Client: The target is a bacterial corrinoid adenosyltransferase.

Target sequence: MRISKVTTKSGDKGNTSLGNGERVSKSHLLINLLGDIDELNSQLGSAISSCKSELISSELQSIQQDLFNLGGEISIINSGTILINNDKVEFLEERIDELNQTLKPLKEFIMPGGDEFCSRVHLARAVCRRAERSCVAILDLVKEKNIWLPYLNRLSDYLFVLARYVSSQRGSEEILWKR

Starting minibinder: GDDDDDDLDDELLKDLQERIRRIQEIFKKYRSGGSDDPNDVDFDDPDFRRDIKQLIREFPKLDLPNYFLKKMLGLQ

Modelled complex:
Amino acid sequence: MRISKVTTKSGDKGNTSLGNGERVSKSHLLINLLGDIDELNSQLGSAISSCKSELISSELQSIQQDLFNLGGEISIINSGTILINNDKVEFLEERIDELNQTLKPLKEFIMPGGDEFCSRVHLARAVCRRAERSCVAILDLVKEKNIWLPYLNRLSDYLFVLARYVSSQRGSEEILWKR
Amino acid sequence: GDDDDDDLDDELLKDLQERIRRIQEIFKKYRSGGSDDPNDVDFDDPDFRRDIKQLIREFPKLDLPNYFLKKMLGLQ
């Protein structure tokens, strides 16, 4: 008799999962990704609550709607339904470019903090980067093309540039004048 | 032969895989005309919504997948 610890029944458990006895861990990873997206959406809500710009608040709320659609698409994985399209990735890319046009090249270290909104945006970015890792981990589950990882990656970049932009309008002037 | 001693993780995975298959069947059932359009399901169709609500009740431990599905569809 072969002692078949968790790993030796991999073919059997792989038939109900992604193979090789990883069925349970892959199940947790999909749930983890949804949890990360839920947390990211909450962190954006937290950033919005401290946001003094209606334009930026409205933009972040639109991104929250995109995150609901992203989570929805993940929750019905392999259904053939597409709820979030590449135009949302392109929107983030356009906003990144626009915000960057107002920023000077980084010549000096920018100290984090000083503005509650920017601090909350950086926390959201950290959660977004964790969601990216969770997304990579589950891509083998997905039978159809999707834009999940590109979207999360661009959102991470957008949040970074947004924090820089807002800081340059208010907080970075205070930090820089002490030079 | 279904009840191995280490079945908690296996049971959750089995539930998730079964839920995924049931969702695929529900969406295929309500996708009109054999369309290639993945959004060709009327999310306001009362029979579709009833089938989705029943699915959610059958898998109550899958809280996060169900949460997003409810939000996506505007369900209670």
């Amino acid at each position: 008799m072969r002692i078949s610890k968790v790993t030796t029944k991999s073919g059997d458990k792989g038939n109900t999962s992604l193979g090789n006895g990883e069925r349970v861990s892959k199940s947790h990873l999909l749930i983890n990704l949804l949890g990360d997206i839920d947390e990211l959406n909450s962190q954006l809500g937290s950033a919005i609550s401290s946001c003094k710009s209606e334009l930026i608040s409205s933009e972040l709320q639109s991104i929250q709607q995109d995150l609901f659609n992203l989570g929805g698409e993940i929750s019905i994985i392999n259904s053939g339904t597409i709820l979030i399209n590449n135009d949302k990735v392109e929107f983030l890319e356009e906003r990144i470019d626009e915000l960057n046009q107002t920023l000077k090249p980084l010549k000096e270290f920018i100290m984090p903090g000083g503005d509650e909104f920017c601090s909350r945006v950086h926390l959201a970015r950290a959660v977004c980067r964790r969601a990216e890792r969770s997304c990579v981990a589950i891509l083998d589950l997905v039978k159809e093309k999707n834009i999940w990882l590109p979207y999360l990656n661009r959102l991470s970049d957008y949040l970074f540039v947004l924090a820089r932009y807002v800081s340059s309008q208010r907080g970075s002037e205070e930090i820089l004048w002490k030079r | 032969g279904d009840d191995d001693d280490d079945d908690l993780d296996d049971e959750l995975l089995k539930d998730l895989q079964e839920r995924i298959r049931r969702i695929q069947e529900i969406f295929k059932k309500y996708r009109s005309g054999g369309s290639d359009d993945p959004n060709d399901v009327d999310f306001d169709d009362p029979d579709f919504r009833r089938d989705i609500k029943q699915l959610i009740r059958e898998f109550p431990k899958l809280d996060l997948p169900n949460y997003f599905l409810k939000k996506m569809l505007g369900l209670q």

None of these binders has been made or tested, so all structures and binding effects are predictions.

True or false: editing binder Leu13 to Asp and Lys61 to Arg would favor binding.

Consultant: True; predicted binding improves greatly. Leu13, in the first helix, rests against target Arg23, Val24 and Ser27. Asp instead forms a salt bridge with Arg23 and hydrogen bonds to target Ser25, Ser27 and the backbone of Lys26 and Ser27. A carboxylate suits the exposed amides where a helix begins, and probably explains the gain, since position 61 makes no lasting contact. This mutant becomes the template, the design that edits build on.

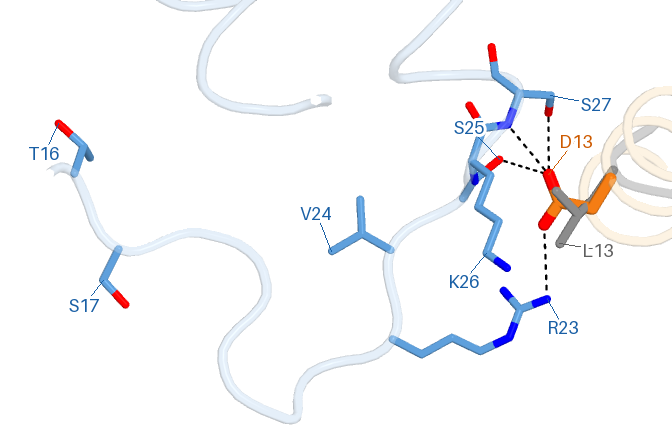
Leu13 to Asp, with the old side chain gray, the new one orange, and target residues including Arg23, Ser25 and Ser27 blue. Each close-up shows one of several predicted models, with close polar atoms joined by dashes; the text goes by what most predictions agree on, which may be fewer bonds.

Client: Assume Asp13 to Glu, Pro38 to Ser and Phe68 to Asn are introduced. Is binding predicted to drop?

Consultant: Yes, sharply, though the mutant cannot be placed reliably on the target. In the template, binder Phe68 in the third helix covers target Leu34, Ile37 and Gly71, and loop residue Pro38 touches target Gly80 and Thr81. Small, polar Asn may cover that greasy patch poorly, but any of the edits could contribute.

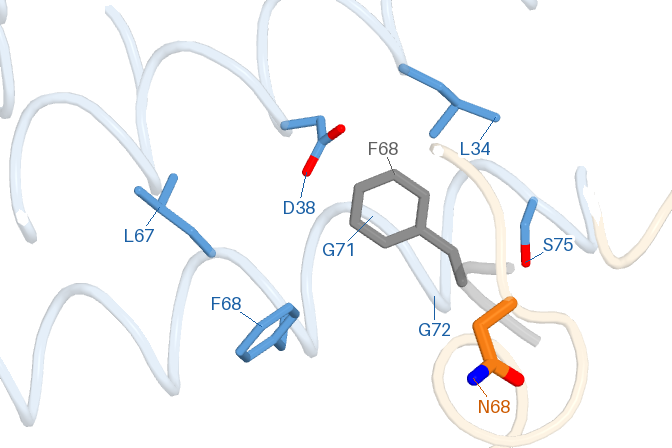
Phe68 to Asn, overlaid on the earlier pose near target Leu34, Asp38 and Gly71.

Client: Do Asp6 to Glu, Leu8 to Glu and Pro65 to Ile reduce affinity?

Consultant: No, they raise predicted affinity, and all join the template. Pro65 touches only target Leu34, whereas Ile also reaches Leu30, Ile31 and Ser75. Fuller hydrophobic packing is the likely reason, as positions 6 and 8 stay off the interface.

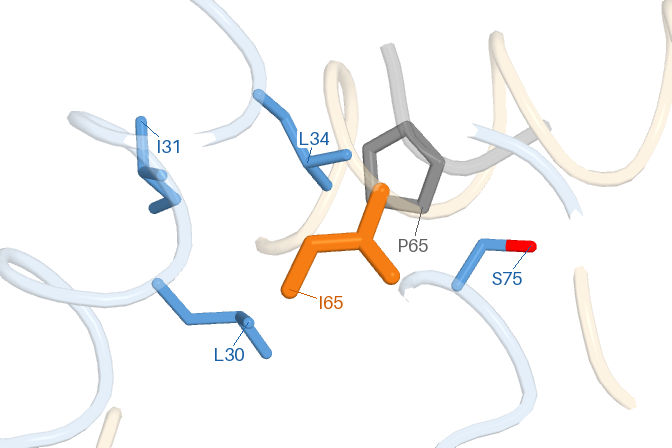
Pro65 to Ile beside target Leu30, Ile31, Leu34 and Ser75.

Client: Should Asp13 to Leu and Phe68 to Trp go into affinity maturation?

Consultant: No; together they are predicted to undermine binding badly. Trp keeps the old ring's contacts and adds target Phe68, but Leu cannot make Asp's hydrogen bonds to target Ser25, Lys26 and Ser27. That loss probably dominates.

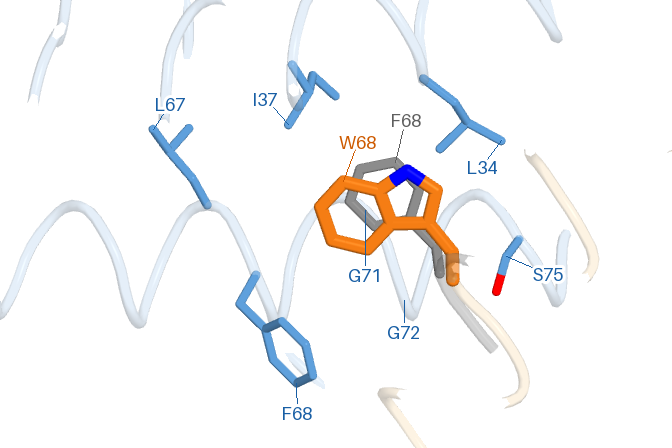
Phe68 to Trp near target Leu34, Ile37 and Phe68.

Client: True or false: Tyr67 to Arg, Phe68 to Trp and Lys71 to Arg would favor binding.

Consultant: True, in the prediction, and the template takes all three. Trp again adds target Phe68, now with binder Asp13 intact. Arg71 keeps Lys's contact with that same ring and gains a salt bridge to target Asp38, while position 67 stops grazing Asp38. The larger ring and the charge pair may both help.

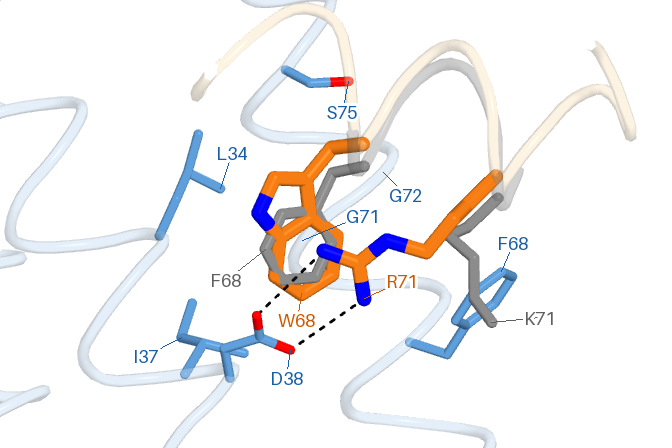
Phe68 to Trp and Lys71 to Arg near target Leu34, Asp38 and Phe68.

Client: Suppose we introduce Leu12 to Glu and Asp40 to Ser. Is binding predicted to drop?

Consultant: Yes, it is. Leu12 lies against target Ser27, while Glu hydrogen bonds to Ser27 and His28. Position 40 has no stable contact either way, so the contacts leave the decline unexplained.

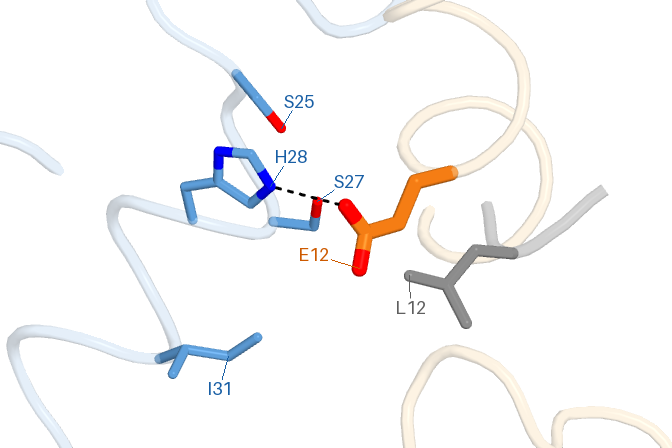
Leu12 to Glu beside target Ser27 and His28.

Client: Do Leu12 to Gln, Leu16 to Gly and Ile20 to Val reduce affinity?

Consultant: Yes, predicted affinity falls steeply, with no trustworthy bound structure. In the template, Leu16 sits against target Lys26, Ser27 and Leu30, and Ile20 against target Ile77. Trimming both plausibly removes packing, and Gly may also loosen the helix.

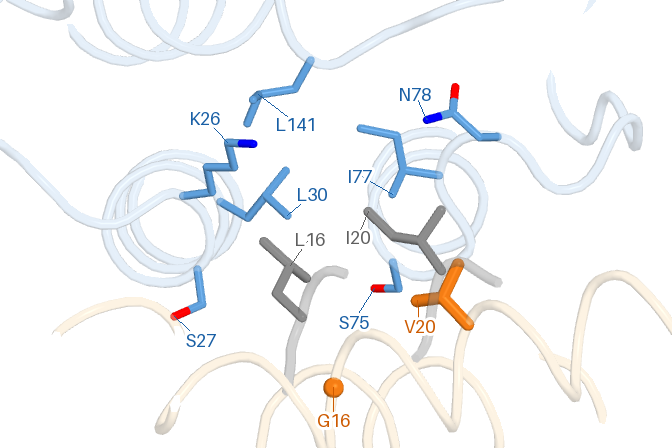
Leu16 to Gly and Ile20 to Val near target Lys26, Leu30 and Ile77.

Client: Should Arg19 to Lys and Ile23 to Val be carried forward?

Consultant: No; modelled binding is much weaker. Lys preserves Arg's hydrogen bond to the backbone of target Ser75. Val keeps target Ile76 but loses Ser79. Such modest changes hardly account for so large a fall.

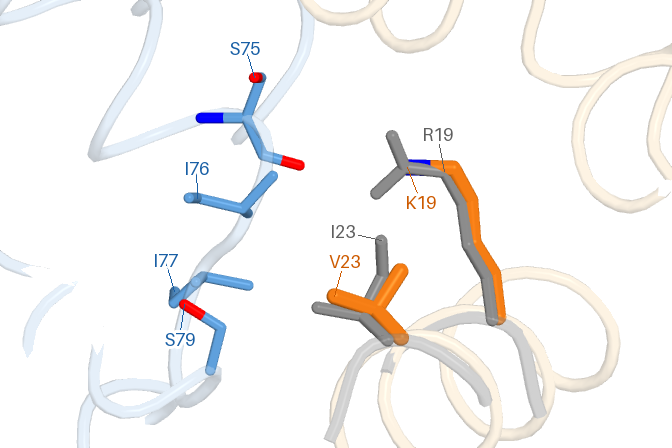
Arg19 to Lys and Ile23 to Val near target Ser75, Ile76 and Ser79.

Client: True or false: Gln17 to His and Phe27 to Tyr would favor binding.

Consultant: False; they are expected to disfavor it strongly. Position 17 only brushes target Leu141 either way. Phe27 nestles against target loop residues Ile76, Ser79 and Thr81, while Tyr retains only Ser79, suggesting that the added hydroxyl fits poorly.

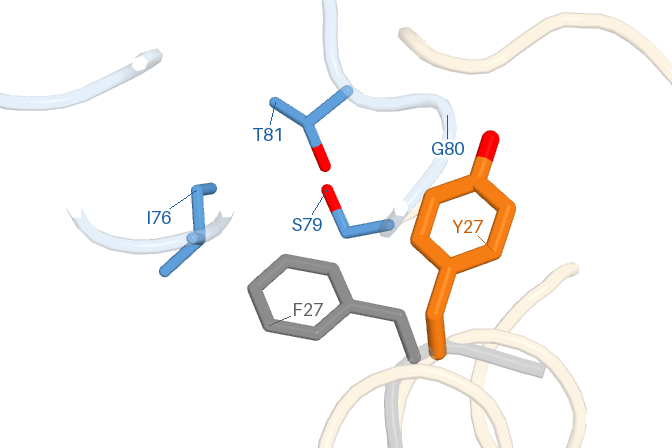
Phe27 to Tyr beside target Ile76, Ser79 and Thr81.

Client: Assume Pro38 to Asn and Leu64 to Ile. Is binding predicted to drop?

Consultant: No, it is predicted to stay about level, and the template is unchanged. Position 38 has no persistent contact here, and either hydrophobic side chain at 64 reaches target Ile31.

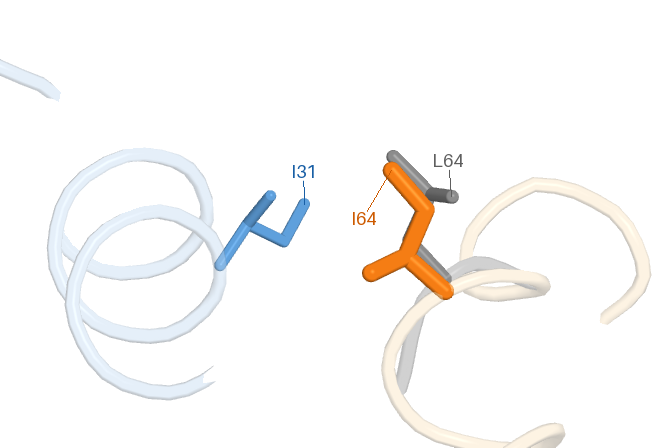
Leu64 to Ile beside target Ile31.

Client: Do Glu6 to Asp, Asp13 to Glu and Trp68 to Tyr reduce affinity?

Consultant: Yes, computed affinity declines. Glu13 keeps the backbone hydrogen bonds but loses those to the target's Ser25 and Ser27 side chains, perhaps because it is too long. Tyr68 gains a hydrogen bond to target Asp38 but gives up target Ile37 and Phe68. Position 6 remains out of contact.

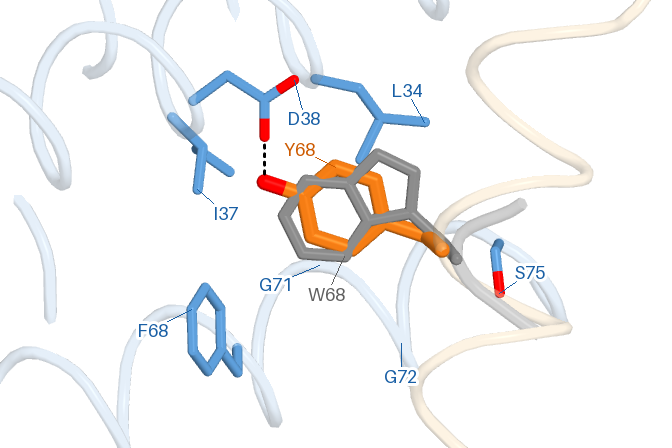
Trp68 to Tyr near target Ile37, Asp38 and Phe68.

Client: Do Asp10 to Glu, Asp13 to Glu and Trp68 to Phe belong in the maturation round?

Consultant: No; they are predicted to weaken binding. Position 10 loses its salt bridge to target Arg23, Glu13 again misses the serine side chains, and the smaller ring loses target Phe68. Each could contribute.

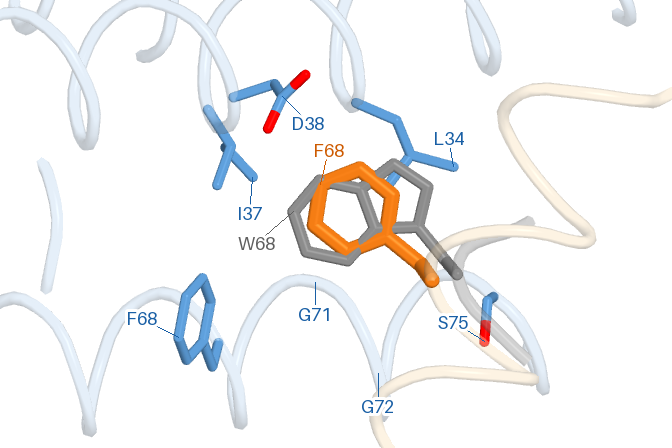
Trp68 to Phe near target Leu34, Ile37 and Phe68.

Client: True or false: Trp68 to Tyr, Arg71 to Lys and Met72 to Phe would favor binding.

Consultant: False; the prediction disfavors them. Tyr loses target Ile37 and Phe68, and Lys lacks the salt bridge to target Asp38. Phe72 keeps target Gly72 and Leu83 but misses Ile76, which flexible Met may reach more easily.

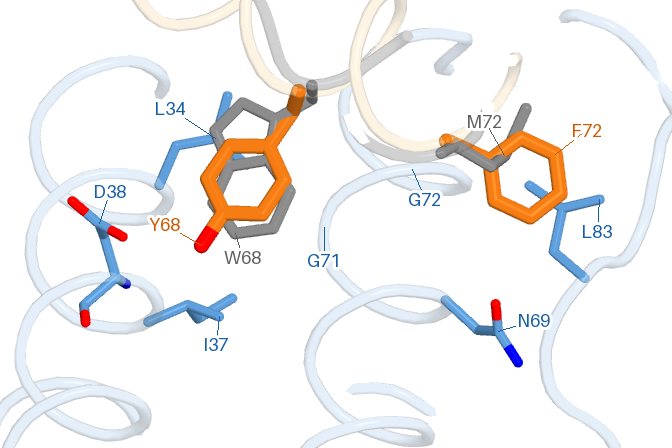
Trp68 to Tyr and Met72 to Phe near target Ile37, Gly72 and Leu83.

Client: With Phe27 to Tyr, Arg31 to Lys and Phe43 to Leu, is binding predicted to drop?

Consultant: Yes, by a lot. Tyr27 retains only target Thr81, Lys31 loses Arg's hydrogen bonds to Thr81 and the target's Ser79 backbone, and Leu43 falls away from target Leu83. Together they appear to loosen the hold on this target loop.

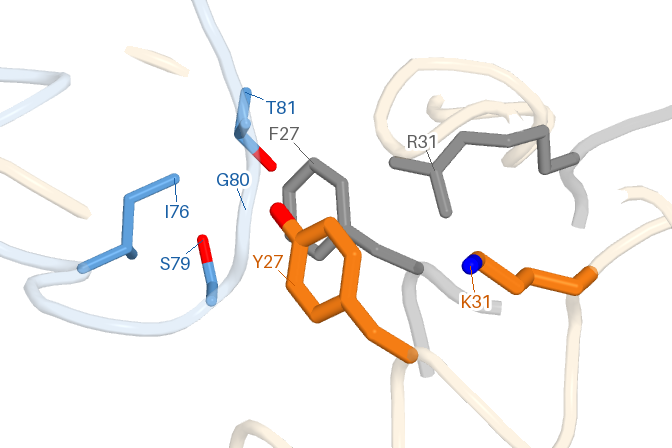
Phe27 to Tyr and Arg31 to Lys beside target Ile76, Ser79 and Thr81.

Client: Do Phe27 to Ala, Asn39 to Ile and Ile65 to Val reduce affinity?

Consultant: Yes, the predicted loss is large. Ala27 merely grazes target Ser79, and Val65 no longer reaches target Ile31, while position 39 stays peripheral. The smaller side chains probably leave gaps at both patches.

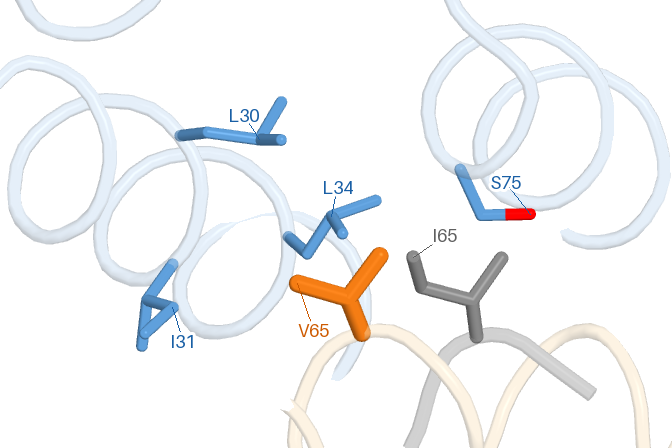
Ile65 to Val beside target Leu30, Ile31 and Leu34.

Client: Should Glu6 to Arg, Leu16 to His and Asn39 to His go forward?

Consultant: No; expected binding suffers badly. His16 keeps target Leu30 but loses Lys26 and Ser27, so a polar ring seems a poor substitute for Leu. His39 gains a hydrogen bond to the backbone of target Ile82, apparently too little to compensate, and position 6 stays unengaged.

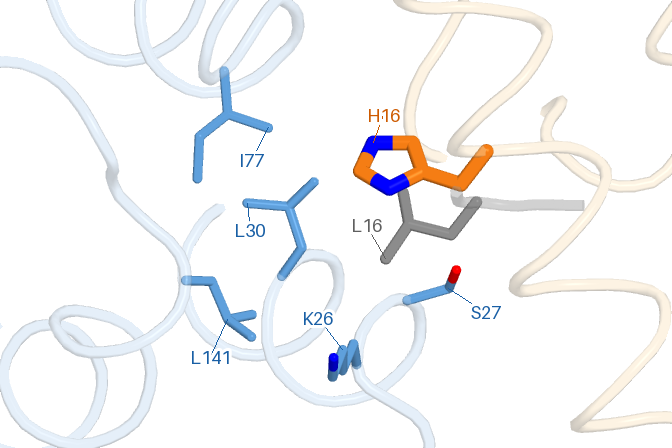
Leu16 to His near target Lys26, Ser27 and Leu30.

Client: True or false: Asp10 to Glu, Leu16 to Val and Val41 to Thr would favor binding.

Consultant: False; predicted binding is far weaker. Val16 holds only target Ser27, presumably being too short for Lys26 and Leu30. Glu10 again loses the salt bridge to target Arg23, and position 41 loses a faint contact with target Thr81.

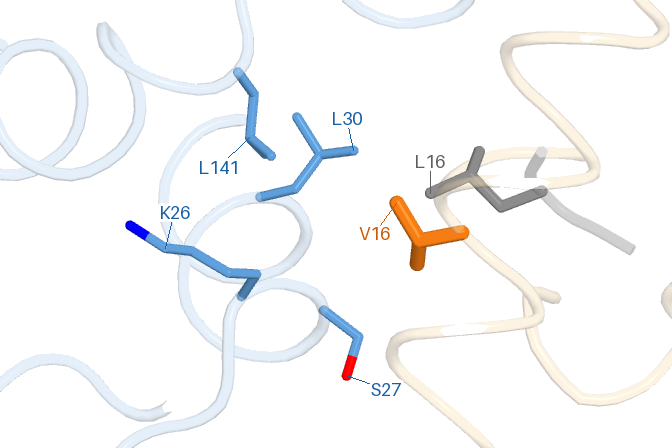
Leu16 to Val near target Lys26, Ser27 and Leu30.

Client: Which design comes out best?

Consultant: The fifth mutant, predicted to bind far better than the start. It carries Asp6 to Glu, Leu8 to Glu, Leu13 to Asp, Lys61 to Arg, Pro65 to Ile, Tyr67 to Arg, Phe68 to Trp and Lys71 to Arg.

Final sequence: GDDDDEDEDDELDKDLQERIRRIQEIFKKYRSGGSDDPNDVDFDDPDFRRDIKQLIREFPRLDLINRWLKRMLGLQ

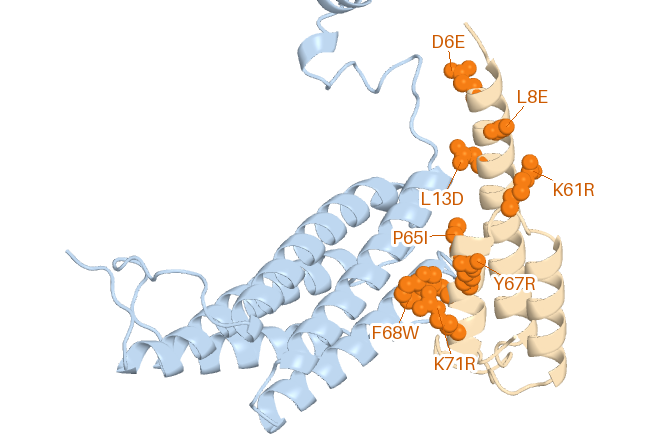
The final complex, with the target pale blue, the binder pale orange and side chains changed from the start as orange spheres.

Client: What does this target want from a binder?

Consultant: Because the edits come in groups, individual preferences are inferences. The predictions favor short acidic side chains early in the first helix: Asp13 for target Ser25 through Ser27, and Asp10 for target Arg23. They favor full-sized aliphatic groups, Leu16 and Ile65, around target Leu30, with Trp68 spanning target Leu34, Ile37 and Phe68, and Arg71 pairing with target Asp38. Along target Ser75 through Leu83, they favor keeping binder Arg19, Ile23, Phe27, Arg31, Phe43 and Met72. Binder position 64 accepts Leu or Ile.

They disfavor mutants with Leu or Glu at 13, small or polar residues at 16, Tyr or Ala at 27, and Asn or Tyr at 68. Even conservative edits deserve caution where they shorten a side chain that touches the target.